Client: The target is a prophage regulatory protein from Hyphomicrobiales, possibly just one domain of it: MTQRCTSEDSVILIAAKEVSRLTSLSRTQIDRYRMDGRFPVPVVLGGKRMAFVKAEVIAWIEDRIANHRKKT

The starting binder is a nanobody: QVQLVETGGGLVQPGGSLRLSCTASGFTNKYYYMNWVRQAPGKGLEWLSLISPDGNEISYADSVKGRFTISRDNAKNTLYLQMNSLQPDDTAVYFCARSWGGGIRDRLRGLTHWGQGTQVTVSS

Here is the predicted structure of the unmutated complex.
């Protein structure tokens, strides 16, 4: 079967360090945004370990690009 | 480009029911928490309910718990609010709004885009 998509392609989890790299936000800024409901909610992996869904973080970035550009 | 449009408001008698809809366009609804908020005449904004992107986290304000039910259909980019046992003090403009998360301390702070609102009037 020639597949056009697979389930592995649709879900990738990334750690907070990678989220910081992708967004250019510090860990502190990410935490503030999360607590205010302004950033995607991480997935708990066990204990204190958390990860973010990459697609959600990318959608957040795209929203910033589309709707939050600085006006000149 | 991002739009949220509420429908389903109207005039209803006390004890009656209404179902509100909120249709989203210009974004993929499945990444967002969706929220209902209302504003009664001469009053501030009152957060009512939220539902997570996958539908597994739902919360209600005490004022509507047990009477209102939030749901979503991500395939149709549509959010619903079933309102039962309506009373005159439920009269308000009802808004849908999106957020990236639930906003535990302040339910309103994270709301980034709002619909225009739909009027619900409960009167005999």

Where on the target does it sit?

Consultant: On the target's G37–V41 loop and two flanking helices, one carrying M35 and D36, the other E56, A59, W60 and D63. The binder reaches them mainly through CDR3, with help from CDR1. All structures and binding effects here are inferred by computation, not observed. Numbering runs sequentially along each chain, without an antibody scheme. Each trial mutates the baseline, the best binder so far, which only an improvement replaces.

Client: In the first trial, is S99→L + W100→H predicted to retain less affinity than the starting design?

Consultant: Yes, far less. Binder S99 only grazes target G37, but W100 makes a backbone hydrogen bond with it and lies against target R38, F39, P40, A59, W60 and D63. The variant cannot be placed reliably. Histidine may be too small and polar for that patch, though the two mutations are not separated.

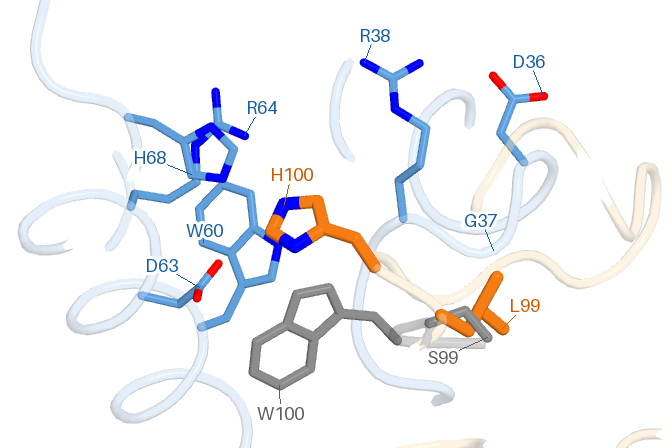
S99→L + W100→H laid onto the earlier pose, with old side chains gray, new ones orange and target residues, including G37, W60 and D63, blue. Throughout, dashed lines are the polar contacts of just the one model drawn; only those that persist from model to model count as bonds in the text.

Client: How does R109→K alter the modelled interaction?

Consultant: It leaves it about the same. Lysine, like arginine, rests against target D36 and forms a salt bridge with it, so either long, positive side chain seems to suit. The baseline keeps R109.

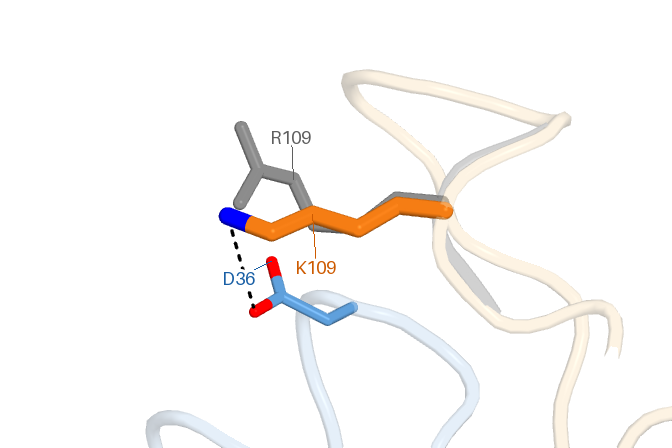
R109→K beside target D36.

Client: What is your verdict on W100→R: a help, a hindrance or neither?

Consultant: A large predicted hindrance. The tryptophan's broad contact gives way to no dependable binding arrangement. This mutation stands alone, and suggests that a flexible, charged chain cannot replace a flat ring against target F39, P40 and W60.

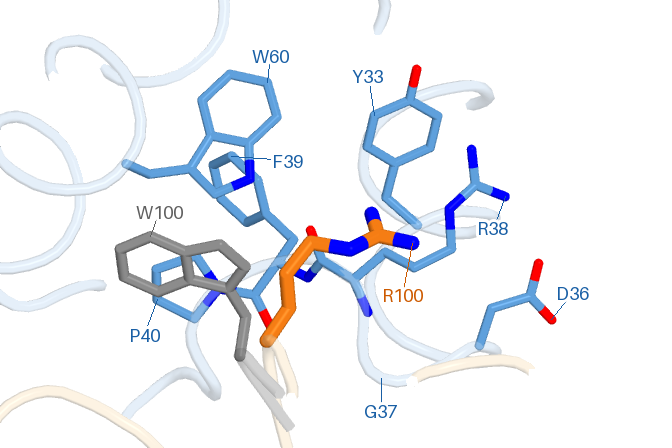
W100→R laid onto the earlier pose, near target R38, F39, P40 and W60.

Client: Is G110→H expected to keep, gain or lose binding?

Consultant: Likely to lose a great deal. Binder G110 hydrogen-bonds to target D36, backbone to backbone, and with histidine the binder's placement becomes uncertain. Such a close approach may leave no room for a bulky side chain.

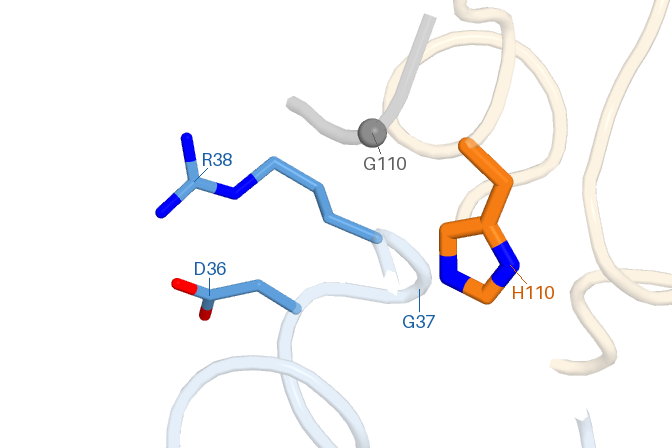
G110→H with target D36, G37 and R38.

Client: Does N29→S + I104→P + T112→D retain less predicted affinity than the baseline?

Consultant: No, it holds more, and all three mutations carry forward. Binder I104 only brushes target M35, whereas P104 settles against it. Binder R105 also gains packing and a backbone hydrogen bond with that methionine, so proline may steady the loop in a useful shape. Binder position 29 has no lasting contact either way, while 112 goes from none to placing a negative charge near target D63, normally unfavorable. No single mutation can take the credit.

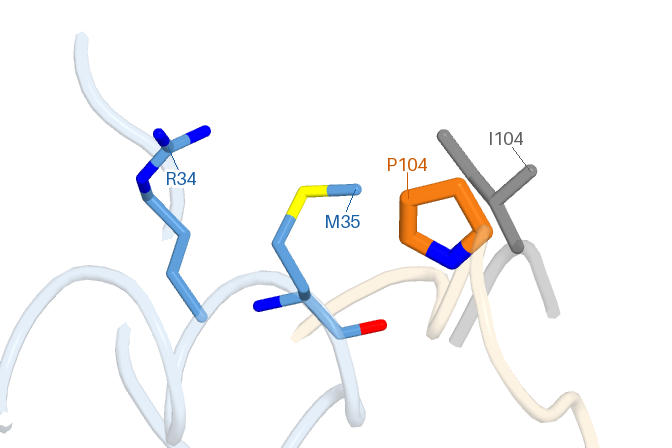
I104→P beside target R34 and M35.

Client: State how Y31→W + R105→L + D106→T alters the interaction.

Consultant: It is greatly diminished in the prediction, with no trustworthy pose. In the baseline, binder Y31 leans on target E56 and A59, and D106 skims target M35 and D36. Binder R105 hydrogen-bonds to the backbone of target R32 and M35 and pairs with D36's charge. Leucine cannot make that salt bridge, which is one possible cause.

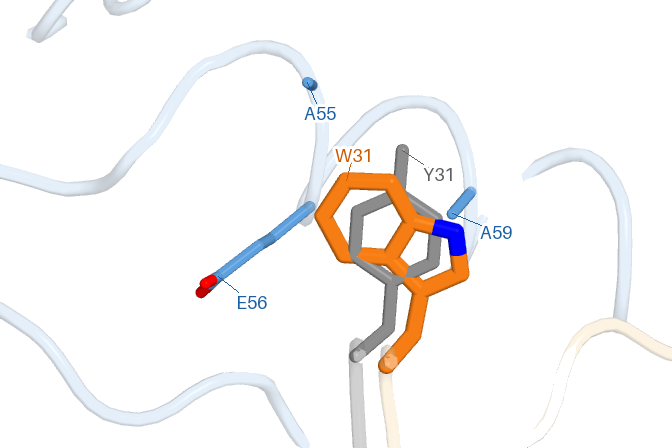
Y31→W with target A55, E56 and A59.

Client: Is W100→F + G103→P + R105→Y a help, a hindrance or neither?

Consultant: A severe computed hindrance, leaving the new contacts unclear. Phenylalanine offers the target less surface than tryptophan, and tyrosine lacks the charge that pairs with target D36. Proline also restricts the backbone where binder G103 passes lightly over target residues 34–37. Any of these could contribute.

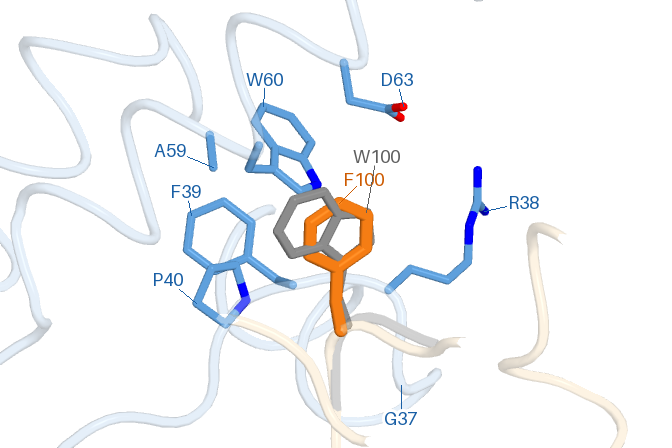
W100→F among target F39, P40, W60 and D63.

Client: Should D106→G keep, gain or lose binding?

Consultant: It is expected to keep about as much, and the baseline retains D106. Both residues make only glancing contact with target M35 and D36. Binder R109 loses its salt bridge to target D36 without evident cost, hinting that this bridge is dispensable here.

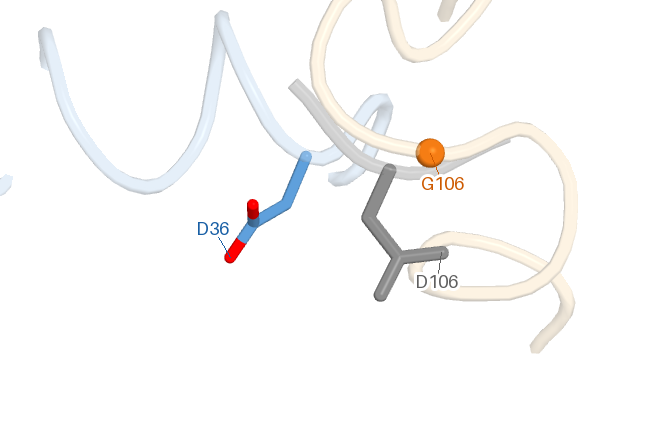
D106→G near target D36.

Client: Is W100→Y + G101→Q + R109→Y predicted to retain less affinity?

Consultant: Yes, much less, and no clear pose emerges. The trial alters the binder's main packing residue, a glycine hydrogen-bonded to target G37, and an arginine lying against target D36 and R38. A smaller ring and crowding at the target loop are both plausible causes.

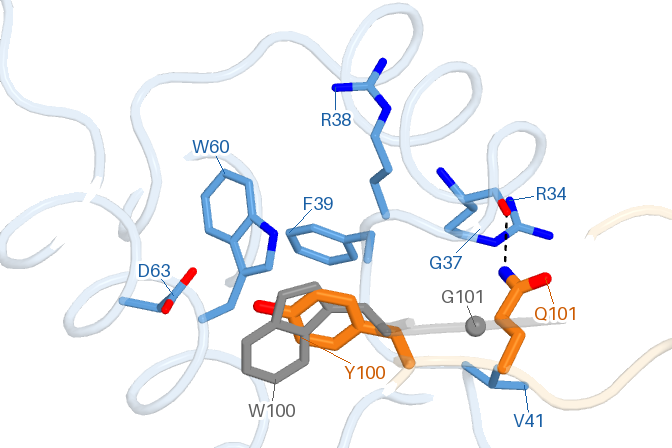
W100→Y + G101→Q with target G37, F39, V41 and W60.

Client: What does G103→Q + R109→N do to the interaction?

Consultant: The modelled interaction is sharply diminished, with the binder's position unresolved. Glutamine adds bulk beside target residues 34–37, and asparagine is shorter than the arginine that reaches target D36 and R38. Since the salt bridge seems dispensable in the D106→G trial, lost packing or the lost glycine may matter more.

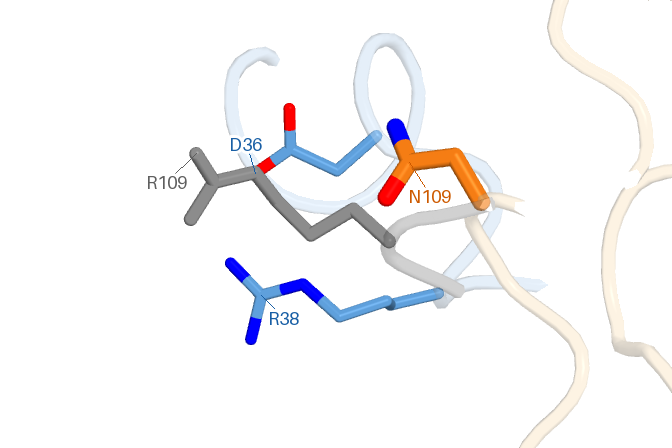
R109→N beside target D36 and R38.

Client: Your verdict on W100→M + P104→I?

Consultant: A major predicted hindrance. Binder M100 keeps the backbone bond to target G37 and still meets R38, F39, P40 and W60, but no longer reaches A59 or D63. Binder I104 still touches target M35 and adds a backbone bond to it. Reduced coverage of the helix, a looser loop without proline, or both could be responsible.

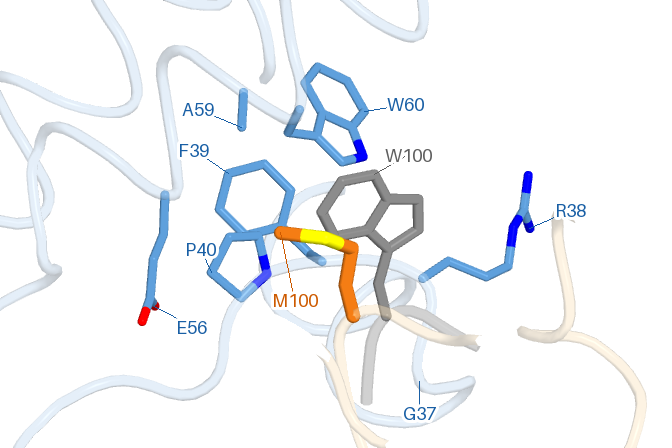
W100→M among target F39, P40, A59 and W60.

Client: Is Y32→F + Y33→W expected to keep, gain or lose binding?

Consultant: Likely to gain, and both mutations join the baseline. Binder position 32 has no persistent contact before or after. Binder W33 rests on target V41, as the tyrosine does in the earlier design. Its larger ring may cover the valine better, but the unchanged contacts do not settle the cause.

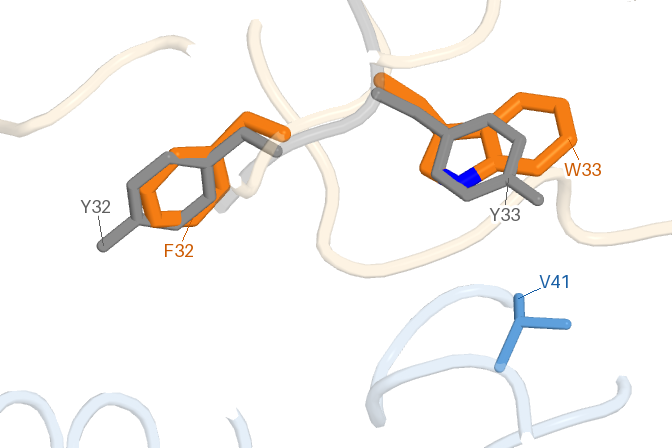
Y32→F + Y33→W with target V41.

Client: Does G102→P retain less computed affinity than that baseline?

Consultant: No, it holds more, and becomes the new baseline. Binder G102 hardly meets target G37, while proline sits against target V41. A close approach between the positive charges of binder R109 and target R38 also disappears. Proline probably supplies a nonpolar partner for the valine while stiffening the loop.

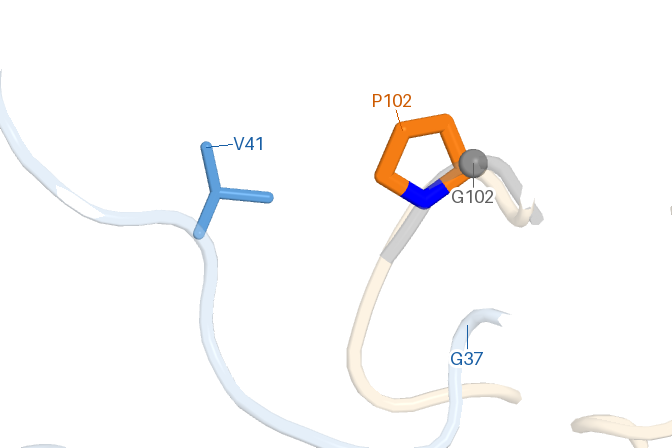
G102→P beside target G37 and V41.

Client: How does R98→N + G101→L alter the interaction?

Consultant: It is predicted to be greatly diminished, without a settled pose. Neutral asparagine cannot reproduce binder R98's salt bridge to target D63, and leucine may crowd the spot where binder G101 bonds to the backbone of target G37.

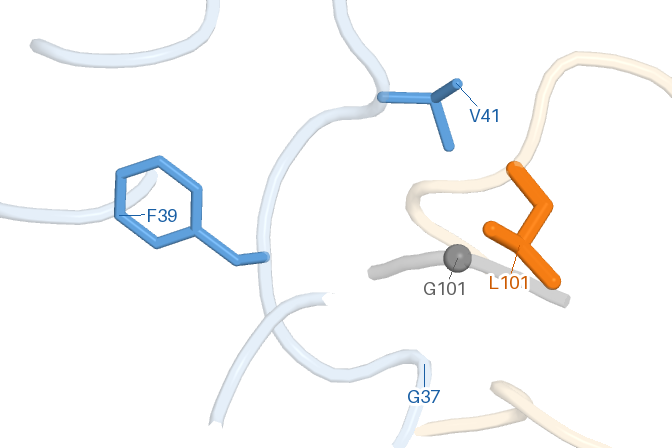
G101→L with target G37, F39 and V41.

Client: Does S99→H + W100→R + G101→N help, hinder or do neither?

Consultant: It hinders predicted binding severely, and the new contacts are uncertain. All three original residues lie along target G37, two of them bonded to its backbone. W100→R is already damaging alone in the starting design, so this says little about the other two mutations.

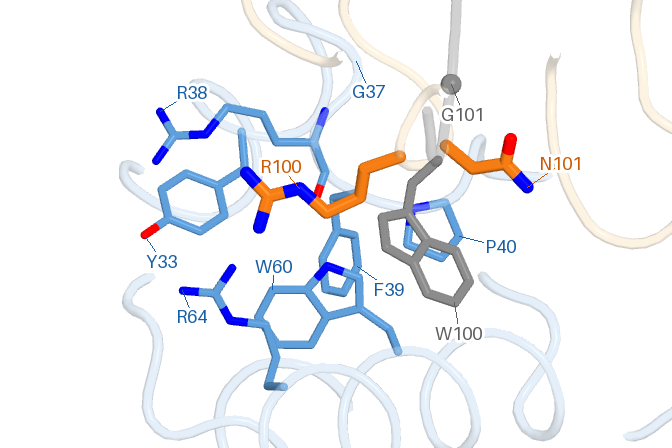
W100→R + G101→N laid onto the earlier pose, near target G37, F39, P40 and W60.

Client: Would you expect K30→F + W100→L to keep, gain or lose binding?

Consultant: Likely to lose heavily, with no convincing placement. Binder K30 has no steady partner on the target, so suspicion falls on position 100. Leucine is hydrophobic, but probably too small to span the target's loop and helix as tryptophan does.

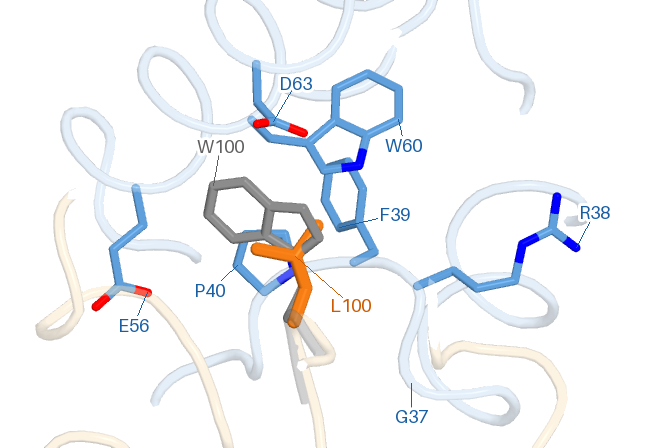
W100→L among target F39, P40, W60 and D63.

Client: Is R98→K + G103→Q + D106→A modelled to retain less affinity?

Consultant: Yes, far less, although binder K98 preserves the salt bridge to target D63. Binder Q103 still grazes target D36 and G37 but no longer R34 or M35, and position 106 loses its faint contacts. Binder R105 also loses its packing and backbone bond with target M35. This suggests that the loop shifts away from the methionine, though the responsible mutation is not isolated.

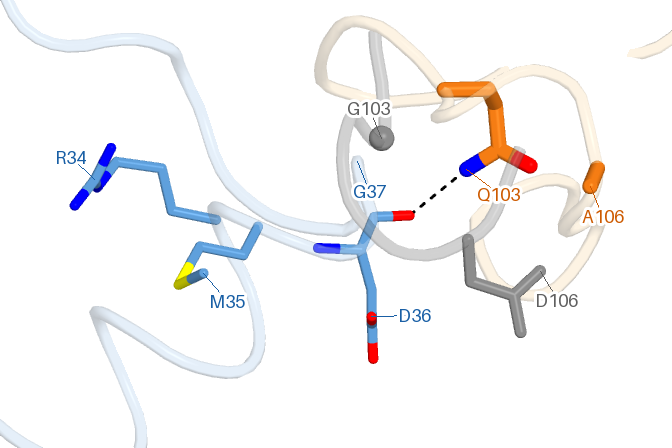
G103→Q + D106→A with target R34, M35, D36 and G37.

Client: State how R98→I + D112→R changes the interaction.

Consultant: The computed interaction is much diminished, with no reliable pose. Binder R98 pairs with target D63, while binder D112 puts a like charge near it. Moving the arginine to 112 might seem a fair exchange, but it apparently cannot stand in for R98, or it disturbs the loop itself.

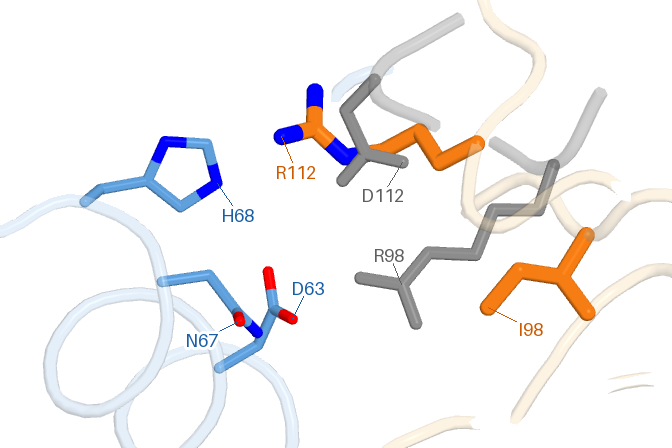
R98→I + D112→R near target D63, N67 and H68.

Client: Is G101→A a help, a hindrance or neither?

Consultant: A predicted hindrance. Alanine keeps the backbone bond to target G37 and adds packing there, but binder R105 loses its backbone bond to target M35. Even a methyl group seems enough to displace another part of the loop, so an added contact need not be a gain.

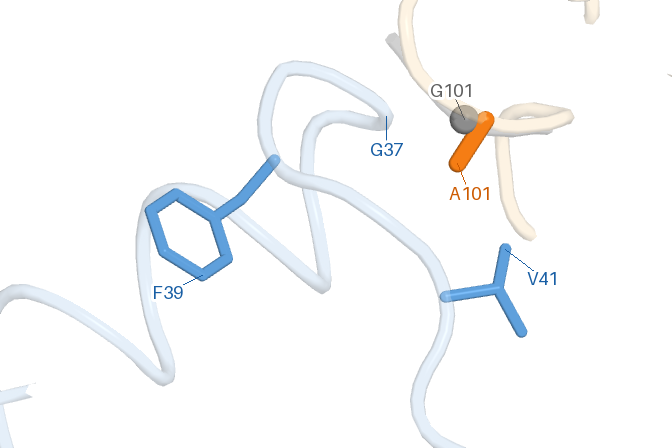
G101→A with target G37, F39 and V41.

Client: Which design comes out best overall?

Consultant: The one carrying N29→S + Y32→F + Y33→W + G102→P + I104→P + T112→D. It is predicted to bind far better than the start, with a confidently modelled interface.

Its sequence is: QVQLVETGGGLVQPGGSLRLSCTASGFTSKYFWMNWVRQAPGKGLEWLSLISPDGNEISYADSVKGRFTISRDNAKNTLYLQMNSLQPDDTAVYFCARSWGPGPRDRLRGLDHWGQGTQVTVSS

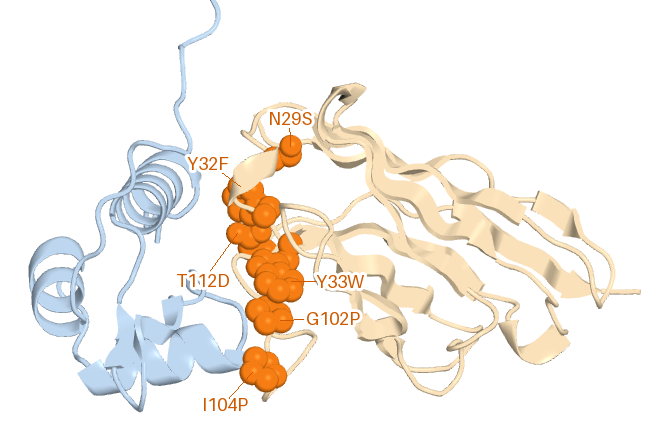
The whole final complex, with the target pale blue, the binder pale orange and side chains that differ from the start as orange spheres.

Client: What does this target want from a binder?

Consultant: The predictions favor tryptophan at binder position 100, spanning the target's R38–P40 stretch and the helix bearing A59, W60 and D63. Every variant replacing it fares far worse, though only arginine is tried alone. Around it, they favor nonpolar rings on the binder: P102 and W33 against target V41, P104 against target M35, and Y31 against target E56 and A59. Of those, only P102 has its benefit isolated.

They also favor positive side chains facing the target's acids, with binder R98 at target D63 and binder R105 and R109 at target D36. Lysine serves about equally at 109, whose salt bridge appears optional.

Finally, they favor glycine at binder positions 101 and 110, where the backbones hydrogen-bond, and less certainly at 103. The changes to avoid, on these predictions, are adding side chains at those close approaches, shrinking the binder's central tryptophan, removing the charges at 98 or 105, and pulling binder R105 away from target M35.